The target is a heavy metal-associated domain-containing protein from Gordonibacter sp.

Target sequence: GVDGVSERAGGAGEQSKGVGAPGRKETAMEKTLQVEGMMCQHCVARVKKALESMEGVEEATVDLDAKTVTATLSHEVADEALRDAVVEAGYEVTGVK

Starting minibinder sequence: PLMPEEVIRVAERFVRENRRELERLVDADDIRGFARFRRRNLDELMRRVVRELREYDPELSGIVLYGLNMALDEFKAEVRASR

The two are predicted to dock like this:
Amino acid sequence: GVDGVSERAGGAGEQSKGVGAPGRKETAMEKTLQVEGMMCQHCVARVKKALESMEGVEEATVDLDAKTVTATLSHEVADEALRDAVVEAGYEVTGVK
Amino acid sequence: PLMPEEVIRVAERFVRENRRELERLVDADDIRGFARFRRRNLDELMRRVVRELREYDPELSGIVLYGLNMALDEFKAEVRASR
């Protein structure tokens, strides 16, 4: 059963209603991987699925023009684990930030 | 436009042609070996796809790599089930 109605928790962070105080948000964890080989939407879906299947990864957002995927994390996930997931999906990682 | 299912079929045949090398990579769990296999063979597979399916697609390298990755996933599953 699933209430898939959750709005997203994702990397955009929740900025609605964030009233005023700068210290009230700013806890989102994101990491961005530079990935080669993602040249079509089928490739995008494959990379997104691989990352979102990992414990600790809430959402992965691919930017084909920038050749990046940004993982939104619920807790720290090692750079090497993220890299390994993408490589196992069949693509190359040239950097993690 | 190229249909992913047709590309996957061409890639599956290509994978079977290389089964001895790929079985060793599966048995060794050699992730980097699969990456090398993809790099070495993508151009030939793209040419084969164009020749066999007689269609052009501006995202050719992407859809062919996708098809190869799908064919490799299936191959790995088949090899592991046979062990």

All structures and outcomes here are computed predictions that have not been tested by experiment.

What does G62V, in the binder's third helix, do to the starting design?

Prediction: Binding is expected to diminish sharply. Gly62 only grazes the target's Met39, Cys40 and Cys43, and with valine no reliable complex is found. A branched side chain probably lacks room where the helix approaches the target. The starting design remains the reference, the best so far and the basis for the next mutation.

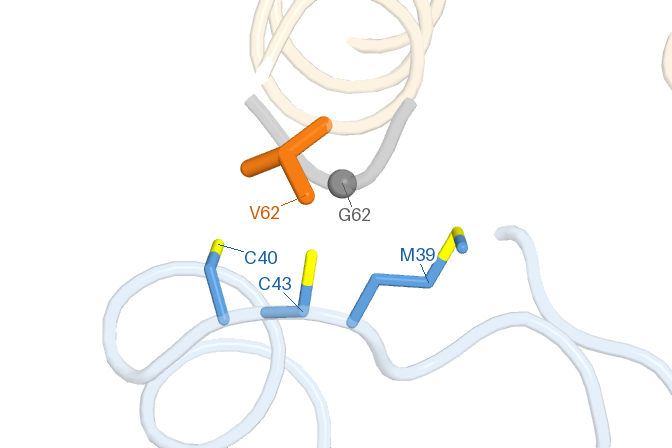
G62V beside target Met39, Cys40 and Cys43, with the old residue gray, the new one orange and the target's residues blue. These views use one predicted model apiece and draw its polar contacts as dashes; the text counts only contacts that most of the models share.

How does I31M, in the second helix, fare?

Prediction: This mutation is predicted to boost binding. Ile31 rests against the target's Glu88, whereas methionine lies against Asp84 and Val87. Its longer, flexible chain may reach the nonpolar surface of Val87 more easily. This design becomes the reference.

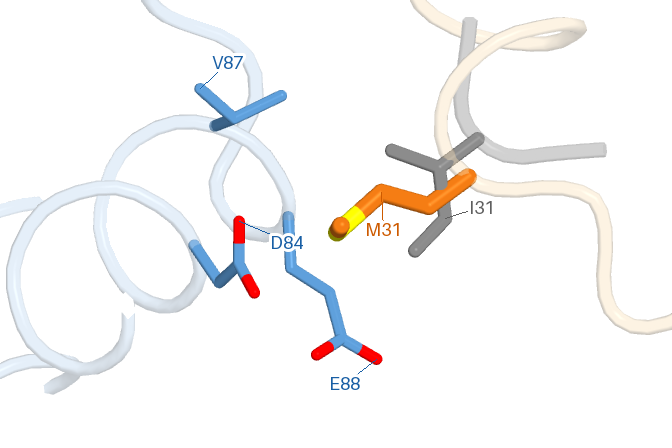
I31M with target Asp84, Val87 and Glu88.

What follows from D73E, which lengthens an acidic side chain in the third helix?

Prediction: Modelled binding diminishes greatly. Asp73 forms a salt bridge with the target's Arg46, but the glutamate design has no dependable placement. Since the charge is unchanged, the pairing seems to depend on reach and geometry.

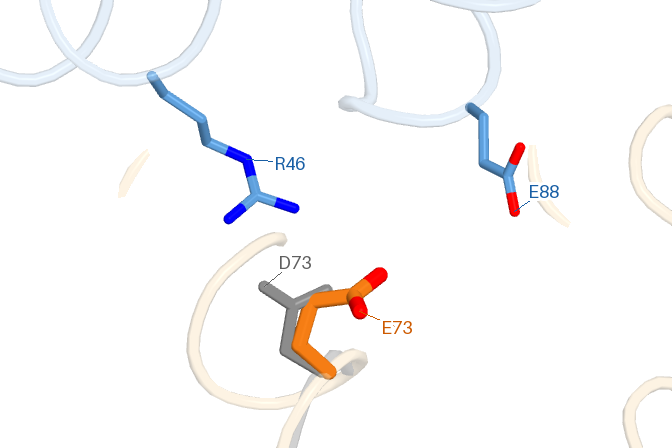
D73E overlaid on the reference pose, with target Arg46 and Glu88.

What happens when R38P+L65N+N69S+D73A alters the second and third helices together?

Prediction: The combination is predicted to diminish binding severely. In the reference, Arg38 meets target Gly90, Leu65 covers target Gly37 and Tyr91, and Asp73 pairs with target Arg46. The binder's Asn69 touches Arg46 and Gly90 and hydrogen-bonds to Tyr91 and the Ala89 backbone. No convincing complex remains. Proline may distort the helix while the other mutations remove packing and polar partners, but their effects cannot be separated.

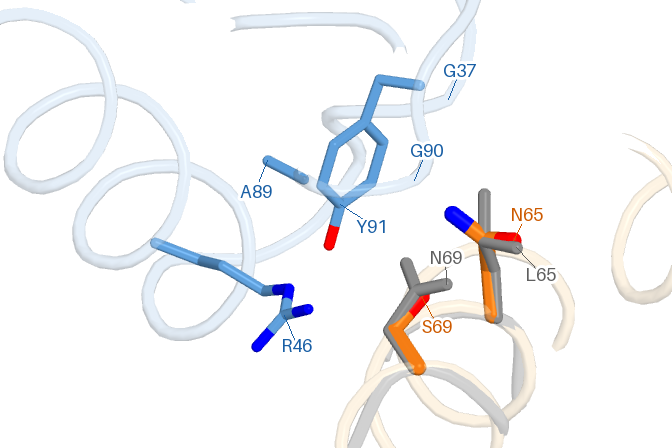
N69S and L65N overlaid on the reference pose, with target Gly37, Arg46, Ala89, Gly90 and Tyr91.

What if M31E puts a negative charge in the second helix?

Prediction: Binding is computed to diminish steeply. Met31 lies against the target's Asp84 and Val87, and with glutamate the binder's position becomes uncertain. Target Asp84 and nearby Glu88 would plausibly repel another acid.

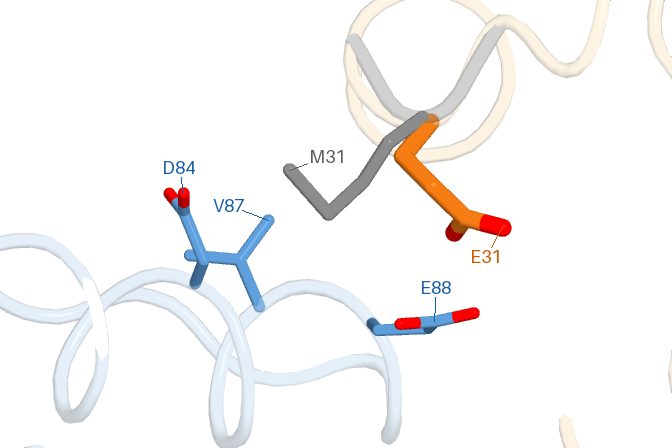
M31E overlaid on the reference pose, with target Asp84, Val87 and Glu88.

How does the third helix respond to M70Y?

Prediction: Tyrosine is predicted to diminish binding. Both the old and new side chains only skim the target's Arg46, so the contacts do not explain the loss.

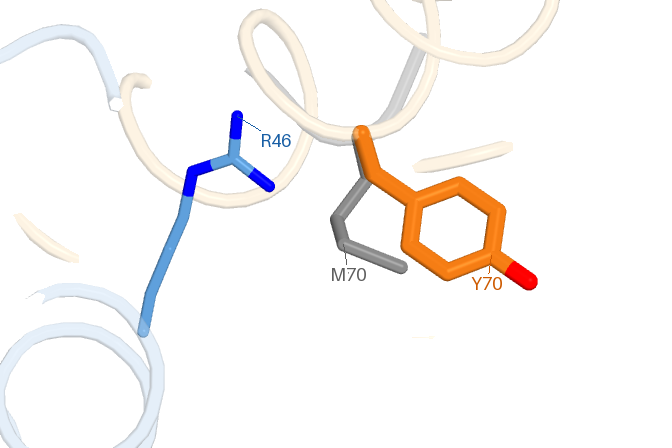
M70Y with target Arg46.

What comes of Y66W, an exchange of aromatic rings in the third helix?

Prediction: Expected binding is essentially unchanged. Tryptophan leans on the target's His42 and Arg46 just as tyrosine does, suggesting that either flat ring can supply the needed surface. The reference keeps Tyr66.

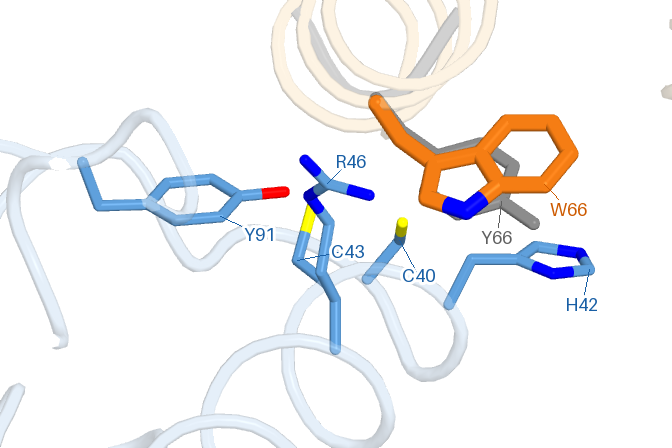
Y66W with target Cys40, His42, Cys43, Arg46 and Tyr91.

What is the effect of R38M in the second helix?

Prediction: It greatly diminishes predicted binding. Arg38 sits against the target's Gly90, and the methionine design finds no reliable fit. Methionine is also long and flexible, so arginine's charged, hydrogen-bonding tip may be what matters.

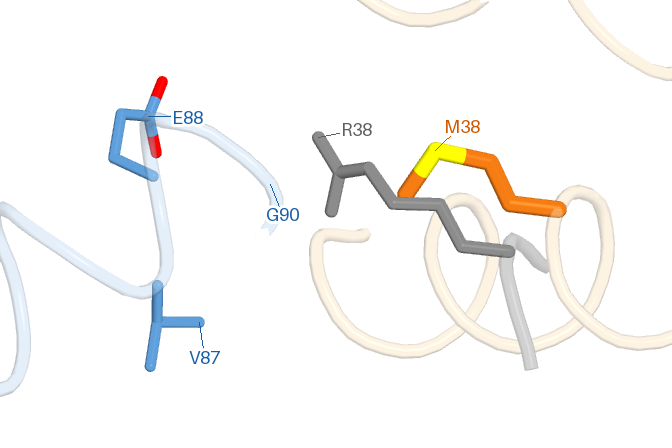
R38M with target Val87, Glu88 and Gly90.

What about L72I, which moves a side-chain branch in the third helix?

Prediction: A boost in binding is predicted. Neither leucine nor isoleucine keeps a consistent contact with the target, so the interface offers no direct explanation, though the binder's own packing might shift. Ile72 joins Met31 in the reference.

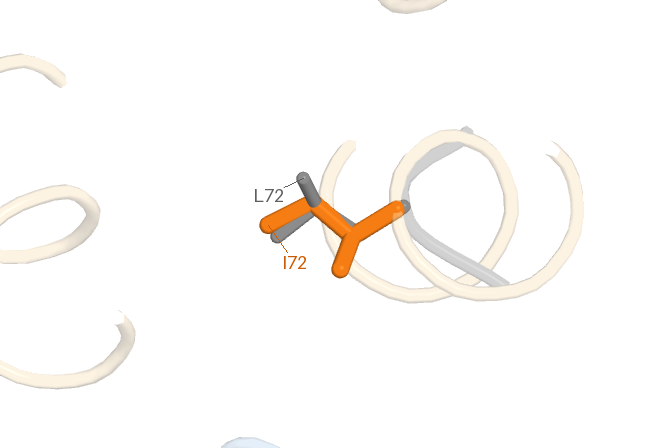
L72I, with no target residue near enough to draw.

How does R38M+E59K+I63V+Y66R, spanning two helices and a loop, compare?

Prediction: Together these mutations are expected to diminish binding sharply. In the reference, Arg38 contacts target Gly90, Glu59 and Ile63 contact target Cys40, and Tyr66 contacts target His42 and Arg46. The new design cannot be placed with confidence. R38M was already damaging alone, and an arginine at 66 might repel Arg46, but each mutation's share is unknown.

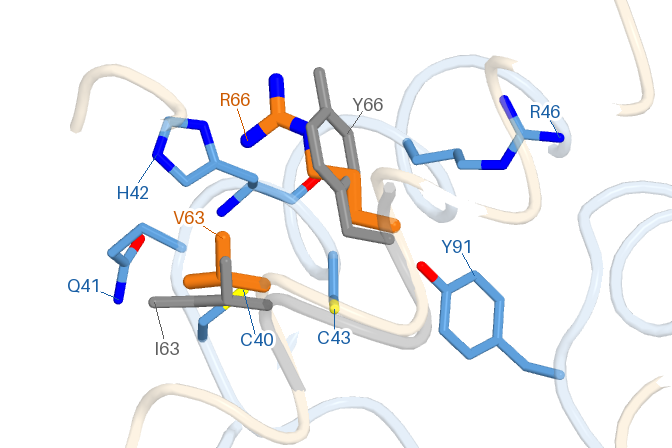
Y66R and I63V overlaid on the reference pose, with target Cys40, Gln41, His42, Cys43, Arg46 and Tyr91.

How does P4I+R32A+D43A+I63F, spread over three helices, compare?

Prediction: This set is predicted to boost binding. In the first helix, Ile4 takes over proline's contact with target His42, and in the third, Phe63 takes over isoleucine's contact with target Cys40. Binder positions 32 and 43, in the second helix, have no lasting target contact before or after. Larger nonpolar groups may fit more snugly, and alanine may steady the helix, but no single mutation can be credited. All four enter the reference.

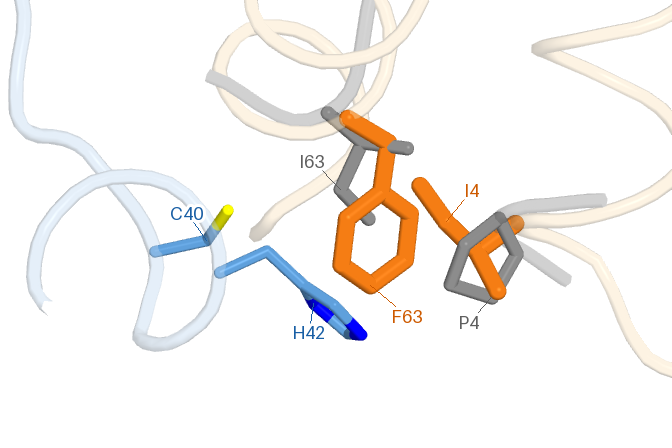
I63F and P4I with target Cys40 and His42, the old binder overlaid on the new pose.

What does a histidine in the second helix, R38H, do?

Prediction: Computed binding is heavily diminished. In the current reference, Arg38 both touches target Gly90 and hydrogen-bonds to the backbone of target Val87. Histidine yields no trustworthy complex. It is shorter and mostly neutral, so, like methionine, it probably cannot replace arginine's far-reaching charged tip.

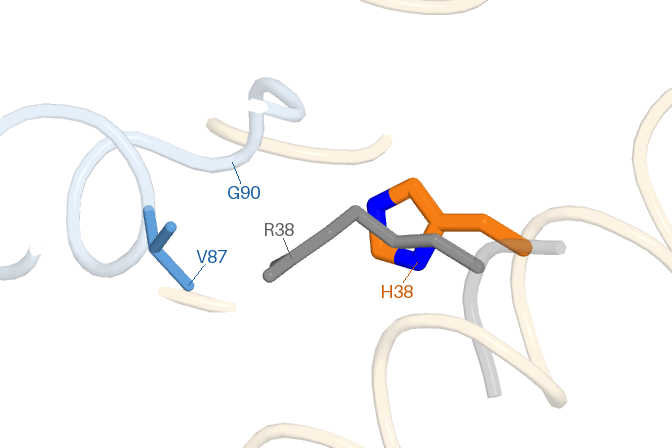
R38H with target Val87 and Gly90.

What happens with E59Y, in the loop before the third helix?

Prediction: The mutation is expected to diminish binding by a wide margin. Glu59 nestles against the target's Cys40, while tyrosine gives up that contact and merely brushes Met39. The rigid ring may be unable to settle where glutamate does.

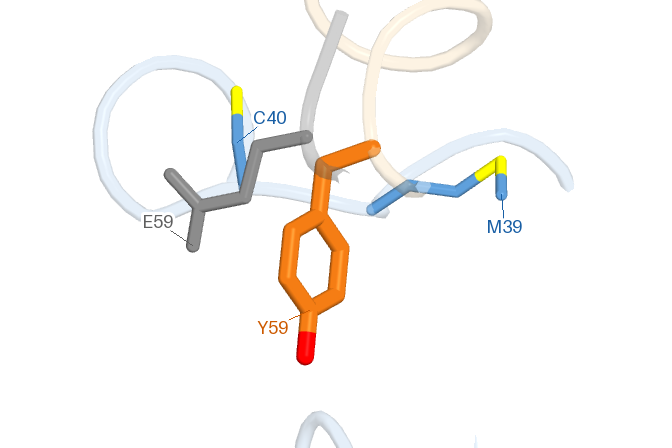
E59Y with target Met39 and Cys40.

How does Y66N, in the third helix, turn out?

Prediction: Asparagine strongly diminishes modelled binding. Tyr66 now spans the target's His42, Cys43 and Arg46, and the mutant has no well-defined binding position. Since tryptophan was tolerated, the likely requirement is a broad aromatic face, which a small amide lacks.

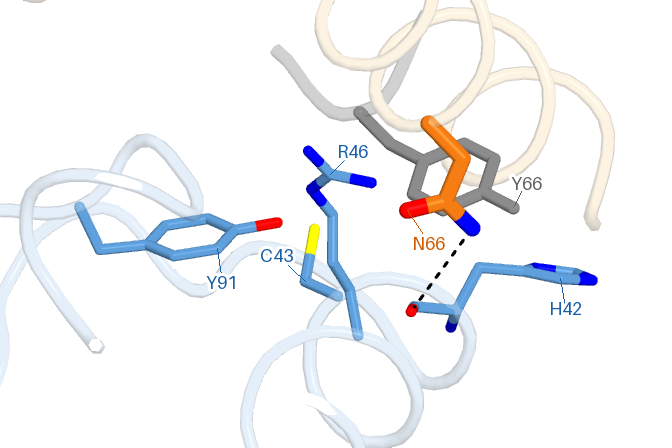
Y66N with target His42, Cys43, Arg46 and Tyr91.

What does S61Y change, near the beginning of the third helix?

Prediction: Binding is predicted to diminish greatly. Serine and tyrosine both lie against the target's Met39, so no lost contact accounts for this. Crowding by the larger ring is one possibility.

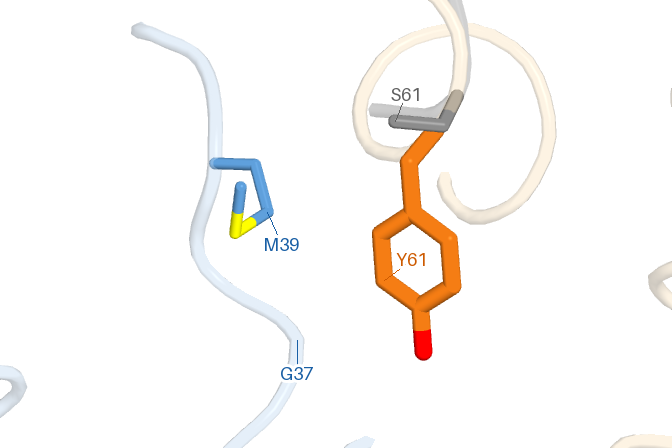
S61Y with target Gly37 and Met39.

What results from A28D+M31E+G62D+L65M, which adds three acids across the helices?

Prediction: Expected binding diminishes severely. Ala28 has no stable target partner, while Met31 meets target Asp84, Val87 and Glu88. Gly62 lightly touches target Met39, Cys40 and Cys43, and Leu65 covers target Gly37 and Tyr91. No reliable arrangement emerges after mutation. The result fits the earlier losses from M31E and from adding a side chain at 62, though it isolates none of the four.

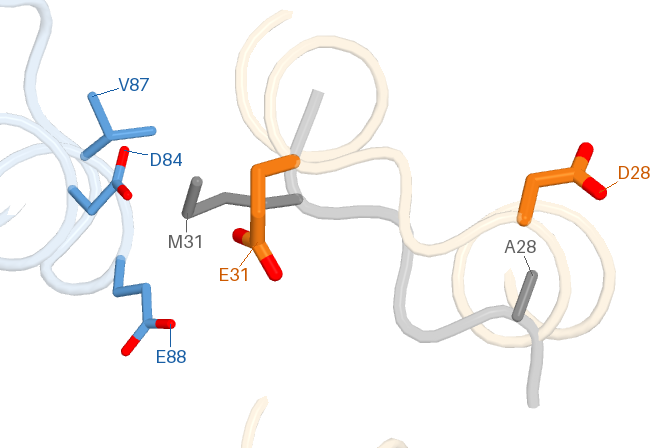
M31E and A28D with target Asp84, Val87 and Glu88.

The best design overall carries P4I+I31M+R32A+D43A+I63F+L72I. Together these mutations are predicted to boost binding greatly over the start, with a confidently modelled interface.

Final sequence: PLMIEEVIRVAERFVRENRRELERLVDADDMAGFARFRRRNLAELMRRVVRELREYDPELSGFVLYGLNMAIDEFKAEVRASR

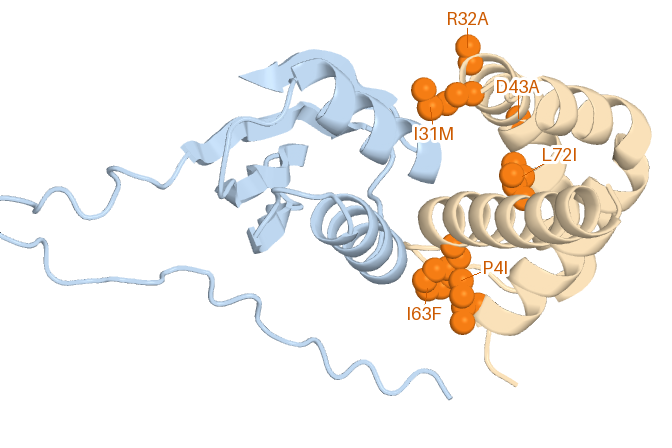
The final complex, with the target pale blue, the binder pale orange and side chains that differ from the start as orange spheres.

The predictions favor a binder whose third helix lies close to the target's Met39 to Arg46 stretch. That means glycine at 62, a small residue at 61, an aromatic ring at 66 and aspartate at 73 to pair with target Arg46. Binder Leu65 and Asn69 add packing and hydrogen bonds around target Tyr91, although neither was changed alone. Elsewhere, the predictions favor methionine at 31 against target Val87, arginine at 38 to reach that residue's backbone, and glutamate at 59 beside target Cys40.

The binder's nonpolar Ile4 and Phe63 are supported only as part of a group, and Ile72 helps without a steady contact. Its Arg39 and Lys76 form modelled salt bridges with target Glu92 and Glu88, respectively, but were never varied. The changes to avoid are an acid at 31, replacement of Arg38, tyrosine at 59, 61 or 70, added bulk at 62, a small polar residue at 66 and a longer acid at 73.